Side-chain replacements in a minibinder designed against a Microcoleaceae protein

The target was the NACHT C-terminal Alpha/Beta domain-containing protein from Microcoleaceae.

Target sequence: MGFRSYPDFYRAWHGLTETSPLIQTLNLAQLPQILQAQLIETNLHQTLQLLCIDGSKFDNRDNPAADIYLQLVKKHHCPKSTEGTPRTLTELKIYWQLLDWEKHPILIFYEEAKPQGFSQTFLDSLTRFEATICVITHSPHPTIPTFSPQDPHLIQTIMTWLQRTILET

Starting binder sequence: SDMDEIVEMLLKSPPEKLSMKVYVLALELRSNGKTPEETKEALKEVKKRFEKESKNPKSVKELRKAVETVIEWIDIMIEEEKRAAQ

Backbone model:
């Protein structure tokens, strides 16, 4: 009965029109918390699991597999790999494919501070993941959904994309 | 058209997911700026198209129930907004 009551629907409907405080384009540190609050407000947190990955500290911009893995394990409580830390995006993809999910996982790549953008090599590699992914970046990509960190309606844009993702899944 | 795409996505869905997807469709319409009245009319059209095109009686039952439930919630919400505006 969770999200299927009138009070929950009322809260969800009205939550979609009230935007969180504007996120500064150079500092998206609040993005994961704001998105999670919006999921809870709209009861989508019962269907989706957000996996926000901060790219601002990637050691190797073309091959951030170890950095992504560590965030999945330490921040998002994914199980440790039985094969050790993935050293390549191909190894990370294999680790990802072996995970079990109770909710639909959503990977959101962003830069928490001082954005430098994501390498084209990295973005191209994401196309080979069998995962729902978006990237907060200025550069469009033909396959991976990208959203501008300077969009004053960034939270609403992501939420609308998440809703369509649920409909498609 | 966007309506065709929506109906096709719902027709491909297993019956057990339809209630959640109707709920999310209402939220997507809201996110796209639709009023409660416009959302209700869109849901009625989805129900009409789905009932005509679906070949799965369980899916028709689930979608009809979900659409009617959300429309009932929208009607309650419209009435509450009218009272709040007085």
């Amino acid at each position: 009965m969770g999200f299927r009551s009138y009070p929950d629907f009322y809260r969800a409907w009205h939550g979609l029109t009230e935007t969180s405080p504007l996120i500064q384009t150079l500092n998206l540190a609040q993005l994961p918390q704001i998105l999670q609050a919006q999921l809870i407000e709209t009861n989508l947190h019962q269907t989706l699991q957000l996996l926000c990955i901060d790219g601002s500290k990637f050691d190797n911009r073309d091959n951030p597999a170890a950095d992504i893995y560590l965030q999945l394990v330490k921040k998002h409580h994914c199980p440790k790999s039985t094969e050790g830390t993935p050293r390549t995006l191909t190894e990370l993809k294999i680790y990802w494919q072996l995970l079990d999910w109770e909710k639909h996982p959503i990977l959101i790549f962003y830069e928490e501070a001082k954005p430098q953008g994501f390498s084209q090599t990295f973005l191209d590699s994401l196309t080979r993941f069998e995962a729902t992914i978006c990237v907060i970046t200025h550069s469009p990509h033909p396959t991976i959904p990208t959203f501008s960190p300077q969009d004053p309606h960034l939270i609403q844009t992501i939420m609308t994309w998440l809703q369509r993702t649920i409909l498609e899944t | 058209s966007d309506m065709d795409e929506i109906v096709e996505m719902l027709l491909k869905s297993p019956p057990e997911k339809l209630s959640m997807k109707v709920y999310v469709l209402a939220l997507e319409l809201r996110s796209n700026g639709k009023t409660p009245e416009e959302t209700k009319e869109a849901l009625k059209e989805v129900k009409k198209r789905f009932e005509k095109e679906s070949k799965n009686p369980k899916s028709v039952k689930e979608l009809r129930k979900a659409v009617e439930t959300v429309i009932e919630w929208i009607d309650i919400m419209i009435e509450e907004e009218k009272r709040a505006a007085q």

All structures and effects of sequence changes described here were inferred by a prediction model rather than measured.

1. The first variant carried p.Arg30Leu, and its predicted binding was reduced. In the binder's second helix, Arg30 had lain against target Trp13, Leu16 and Thr17, hydrogen-bonding to Thr17 and the Trp13 backbone. Leucine touched target Phe9 and Trp13 but could form neither bond, which probably explained part of the loss. Binder Asp2 and Glu5 also lost their salt bridges to target Arg164. The starting sequence remained the working design.

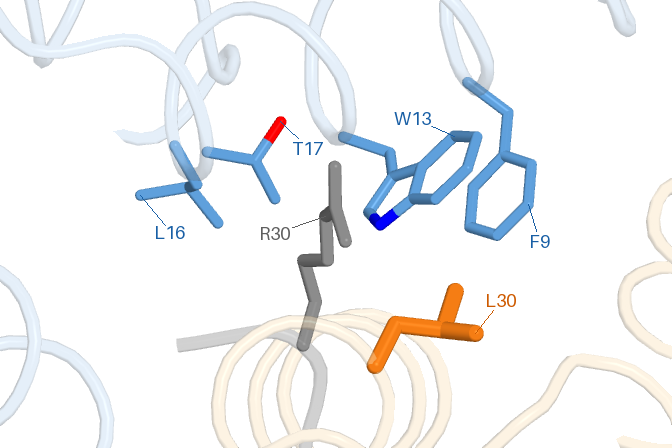
The p.Arg30Leu replacement, with the old side chain in gray, the new one in orange, and target Phe9, Trp13, Leu16 and Thr17 in blue. Each close-up shows one of several predicted models, with close polar atoms joined by dashes; the text follows the consensus of the predictions, so the two can differ.

2. With p.Glu28Asn, computed binding went up. Glu28, in the binder's second helix, had touched target Gln163 and formed a salt bridge with Arg164. The shorter, neutral asparagine gave up the bridge and hydrogen-bonded to Gln163, suggesting that a negative charge was dispensable here. This variant became the working design.

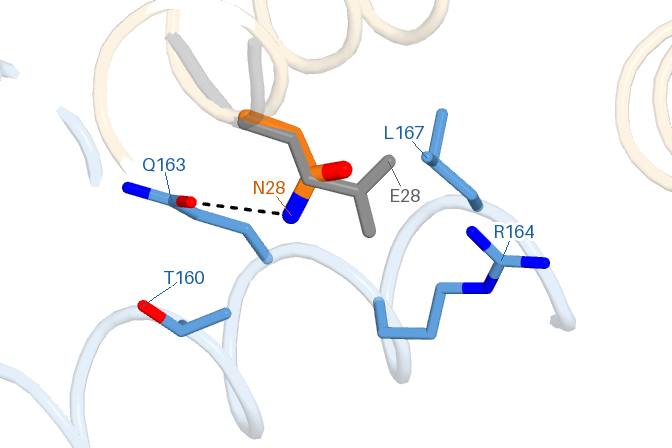
The p.Glu28Asn replacement beside target Thr160, Gln163, Arg164 and Leu167.

3. The replacement p.Glu81Thr left predicted binding essentially unchanged. Glu81, near the end of the binder's fourth helix, had only grazed target His14, and threonine made no lasting contact. Apparently little was at stake, and the replacement was not kept.

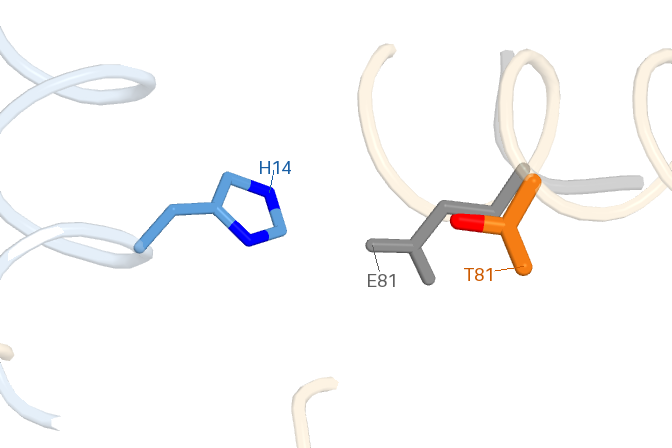
The p.Glu81Thr replacement near target His14.

4. A variant combining p.Arg30Lys and p.Trp73Asn outperformed the working design in silico. Binder Lys30 preserved the positive charge, the contact with target Trp13 and the hydrogen bond to its backbone. In the binder's fourth helix, Trp73 had spread across target residues Phe3 through Tyr6, as well as Phe9; the smaller asparagine touched Phe3, Tyr6 and Phe9. Fewer contacts thus accompanied a better prediction, although this comparison could not separate the two replacements. Both entered the working design.

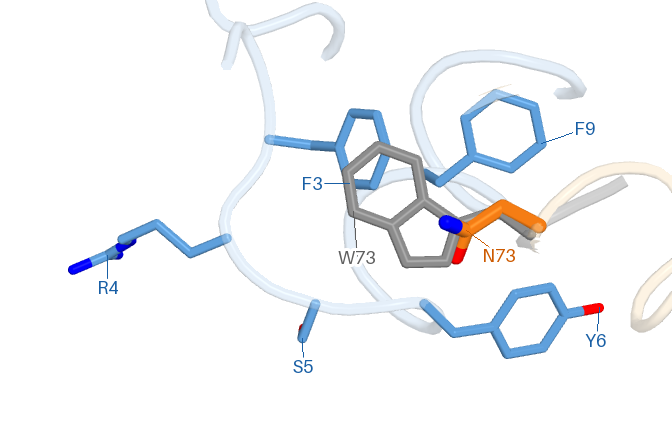
The p.Trp73Asn replacement with target Phe3, Arg4, Ser5, Tyr6 and Phe9.

5. Together, p.Asn56Ser and p.Val70Gln scored about level with the working design. Binder position 56 lay in a loop and had no persistent target contact with either residue. In the fourth helix, Gln70 exchanged valine's nonpolar contact with target Phe3 for a hydrogen bond to its backbone, perhaps an even trade. Neither replacement was retained.

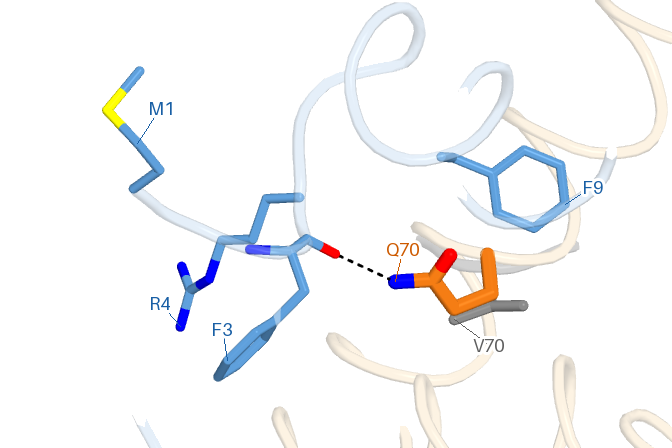
The p.Val70Gln replacement with target Met1, Phe3, Arg4 and Phe9.

6. Computed binding went down sharply with p.Lys30Phe, p.Thr39Ile and p.Glu80Lys. Binder Phe30 touched target Trp13, Leu16 and Thr17 but lacked lysine's hydrogen bond to the Trp13 backbone. Ile39, in the binder's third helix, met Trp13 as threonine had. Binder Lys80 stayed against target Tyr6 without glutamate's hydrogen bond. Losing these polar links was a plausible cause, and the working design stood.

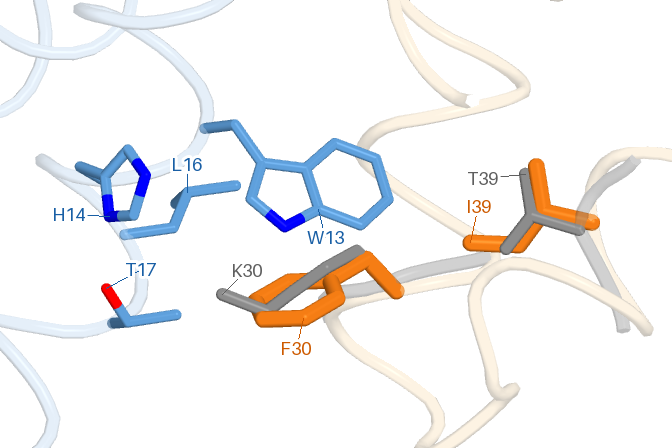
The p.Lys30Phe and p.Thr39Ile replacements with target Trp13, His14, Leu16 and Thr17.

7. The variant bearing p.Ala26Leu and p.Glu81Asp underperformed in silico and was set aside. In the binder's second helix, Ala26 had scarcely reached target Trp13, whereas leucine contacted both Phe9 and Trp13. However, neighboring binder Leu25 and Leu27 lost their respective contacts with target Leu167 and Ala12. Binder Glu81 hydrogen-bonded to target His14 in this working design, and the shorter aspartate did not. Either replacement could have been responsible.

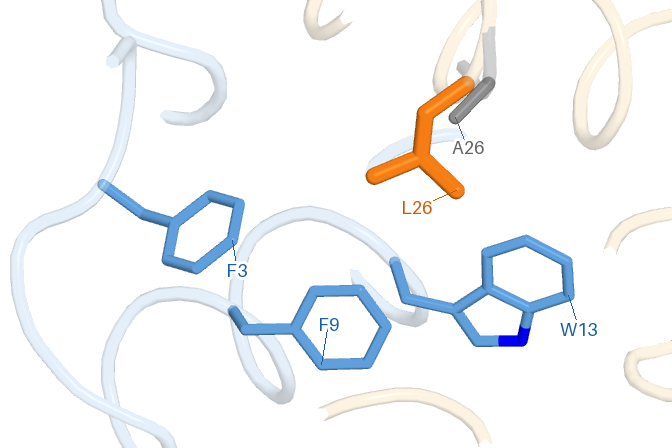
The p.Ala26Leu replacement with target Phe3, Phe9 and Trp13.

8. Predicted binding was greatly reduced by p.Met20Asn with p.Tyr23Leu, both in the binder's second helix. Asn20 traded methionine's contact with target Gly2 for a hydrogen bond to Thr47. Binder Tyr23 had rested against target Gly2, Phe3 and Ala12 while hydrogen-bonding to the Thr42 backbone; leucine touched only Phe9. The loss of a ring that combined packing with a polar anchor probably contributed. The pair was dropped.

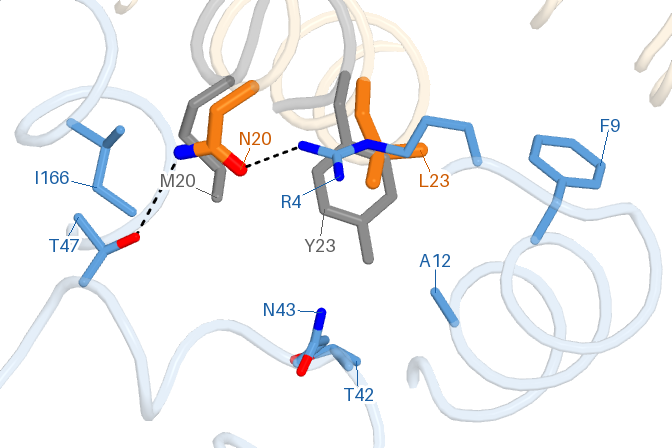
The p.Tyr23Leu and p.Met20Asn replacements with target Arg4, Phe9, Ala12, Thr42, Asn43, Thr47 and Ile166.

9. A variant with p.Glu5Ile and p.Met77Pro scored far below the working design and was discarded. Isoleucine, in the binder's first helix, could not maintain Glu5's salt bridge to target Arg164. Binder Met77 had nestled among target Tyr6, Phe9, Tyr10 and Trp13, while proline made only a backbone hydrogen bond to Tyr10. The binder also shifted on the target. Proline lacks the amide hydrogen used in helical bonding, so it may have distorted the fourth helix besides vacating this aromatic patch.

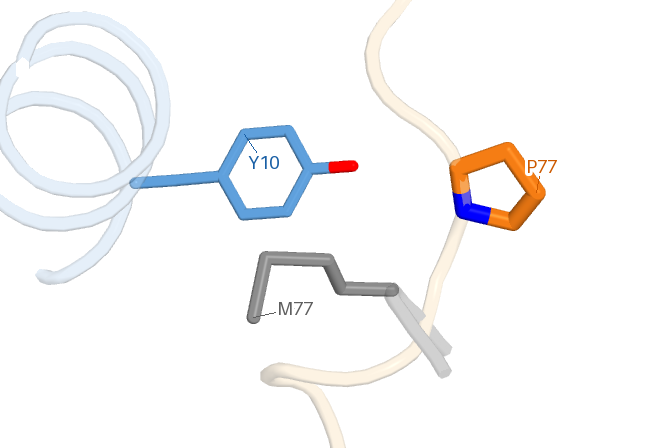
The p.Met77Pro replacement near target Tyr10, with the old binder laid onto the new pose.

10. Introducing p.Ser19Trp and p.Val70Leu sent computed binding steeply down. Ser19, in the binder's second helix, had hydrogen-bonded to the backbone of target Met1; tryptophan lay against Arg4 instead. Binder Leu70 touched target Phe9 where valine had touched Phe3, and binder Asn73 also lost Phe3. Added nonpolar bulk may have fitted poorly around the target's N-terminal segment. Neither replacement was adopted.

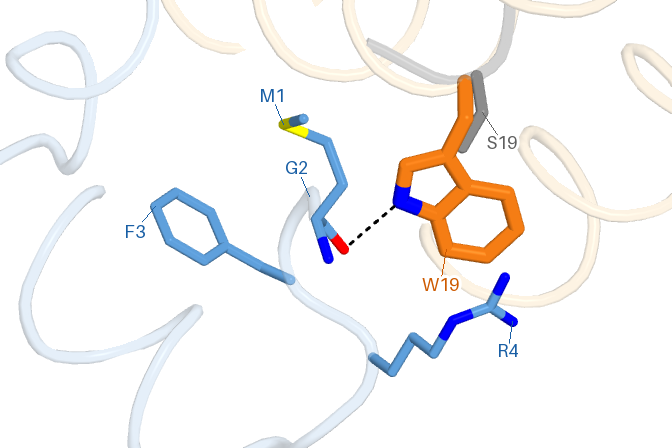
The p.Ser19Trp replacement with target Met1, Gly2, Phe3 and Arg4.

11. With p.Thr39Val and p.Asn73Tyr, the design scored below the working design, which was retained. Binder Val39 kept threonine's contact with target Trp13. Binder Tyr73 kept asparagine's partners, target Phe3, Tyr6 and Phe9, and added Ser5. The contacts alone did not explain the decline.

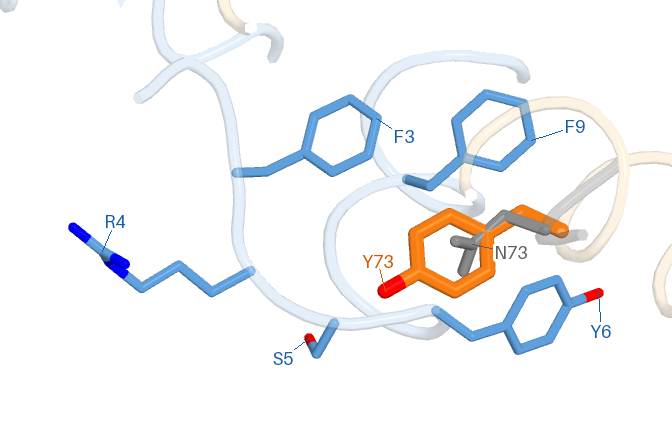
The p.Asn73Tyr replacement with target Phe3, Arg4, Ser5, Tyr6 and Phe9.

12. The replacements p.Glu5Asp and p.Val24Ile markedly reduced predicted binding and were not kept. Binder Asp5 retained the negative charge but, being shorter, only brushed target Arg164 and formed no salt bridge. Binder Ile24 preserved valine's contacts with target Gln163, Ile166 and Leu167 and added Leu44. The missing bridge, crowding by the extra carbon, or both may have been costly.

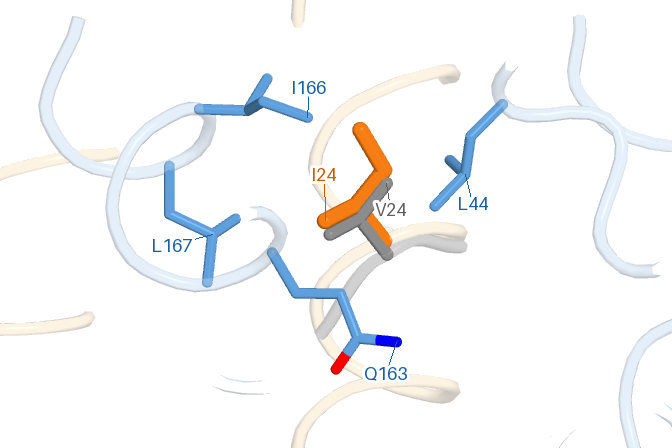
The p.Val24Ile replacement with target Leu44, Gln163, Ile166 and Leu167.

13. Computed binding went down with p.Asn73Trp, which restored the starting residue. Tryptophan added target Arg4 and Ser5 to asparagine's contacts, but binder Met20 and Tyr23 lost target Gly2, and binder Glu81 lost its hydrogen bond to target His14. This single replacement showed that the predictions preferred asparagine here, possibly because a large ring disturbed the neighboring fit. Asn73 stayed.

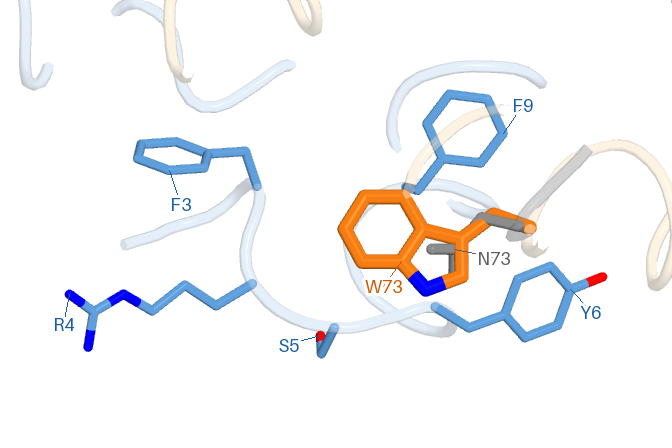
The p.Asn73Trp replacement with target Phe3, Arg4, Ser5, Tyr6 and Phe9.

14. The combination of p.Tyr23Phe, p.Asn73Gln and p.Glu80Asp underperformed by a wide margin in silico. Binder Phe23 still touched target Phe3 and Ala12 but, lacking a hydroxyl, lost the bond to the Thr42 backbone. Binder Gln73 lost target Phe3, while binder Asp80 kept the hydrogen bond to target Tyr6 without glutamate's packing. As in variant 8, the tyrosine's bond appeared important, though it was not tested alone. The working design was unchanged.

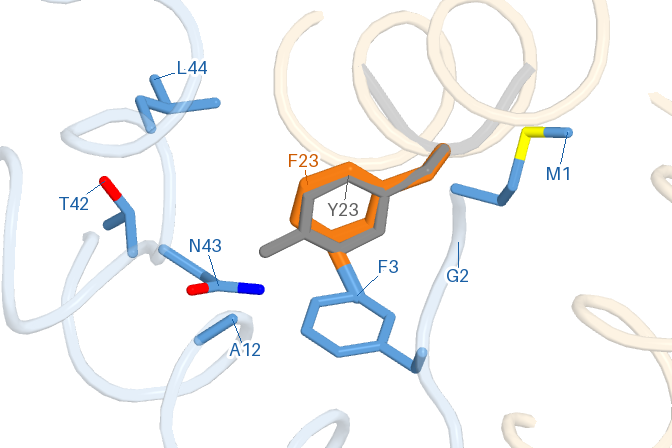
The p.Tyr23Phe replacement with target Met1, Gly2, Phe3, Ala12, Thr42, Asn43 and Leu44.

15. Predicted binding was improved by p.Ser19Gln, p.Asn28Tyr and p.Val70Gln. Binder Gln19 hydrogen-bonded to the backbone of target Phe3, where serine had bonded to Met1, and touched Arg4. Binder Gln70 also bonded to the Phe3 backbone, replacing valine's nonpolar contact. Binder Asn28 had engaged only target Gln163, whereas tyrosine lay along Thr160, Gln163, Arg164 and Leu167 and hydrogen-bonded to Arg164. Gln70 had brought no evident gain in variant 5, hinting that the other two replacements mattered, but none was isolated. All three were carried forward.

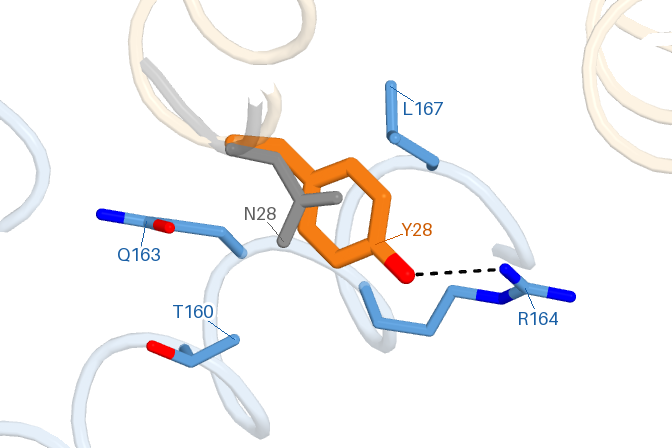
The p.Asn28Tyr replacement with target Thr160, Gln163, Arg164 and Leu167.

Variant 15 was the best design overall, scoring far above the start with a confidently predicted interface. Relative to the starting sequence, it carried p.Ser19Gln, p.Glu28Tyr, p.Arg30Lys, p.Val70Gln and p.Trp73Asn.

Final binder sequence: SDMDEIVEMLLKSPPEKLQMKVYVLALYLKSNGKTPEETKEALKEVKKRFEKESKNPKSVKELRKAVETQIENIDIMIEEEKRAAQ

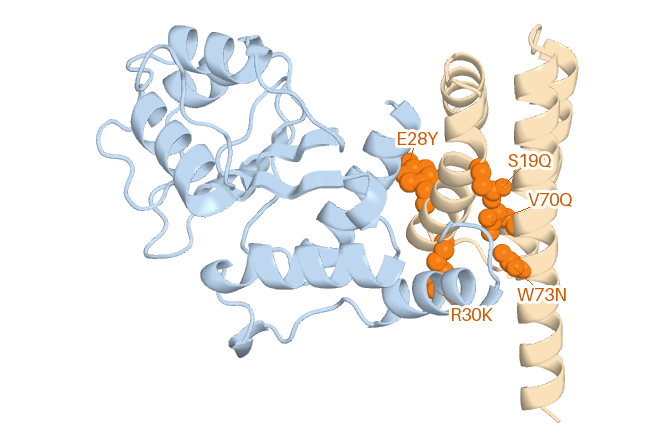
The whole final complex, with the target in pale blue, the binder in pale orange and the side chains that differ from the start as orange spheres.

Against the target's C-terminal helix, the predictions favored a compact nonpolar residue at binder position 24, tyrosine at 28, and acids at 2 and 5 able to reach target Arg164. Around the target's aromatic residues Tyr6, Phe9 and Trp13, they favored methionine at binder position 77, a long basic hydrogen-bond donor at 30 and glutamate at 80. Near the target's N-terminal loop, they favored amides at binder positions 19, 70 and 73, with Tyr23 also reaching the backbone of target Thr42.

They disfavored large aromatics at binder position 73, nonpolar residues at 30, proline at 77, and removal of the hydroxyl at 23 or the salt bridge at 5. Most of these preferences were inferred from combined replacements and remained tentative. Overall, the predictions favored preserving well-placed hydrogen bonds over adding nonpolar bulk.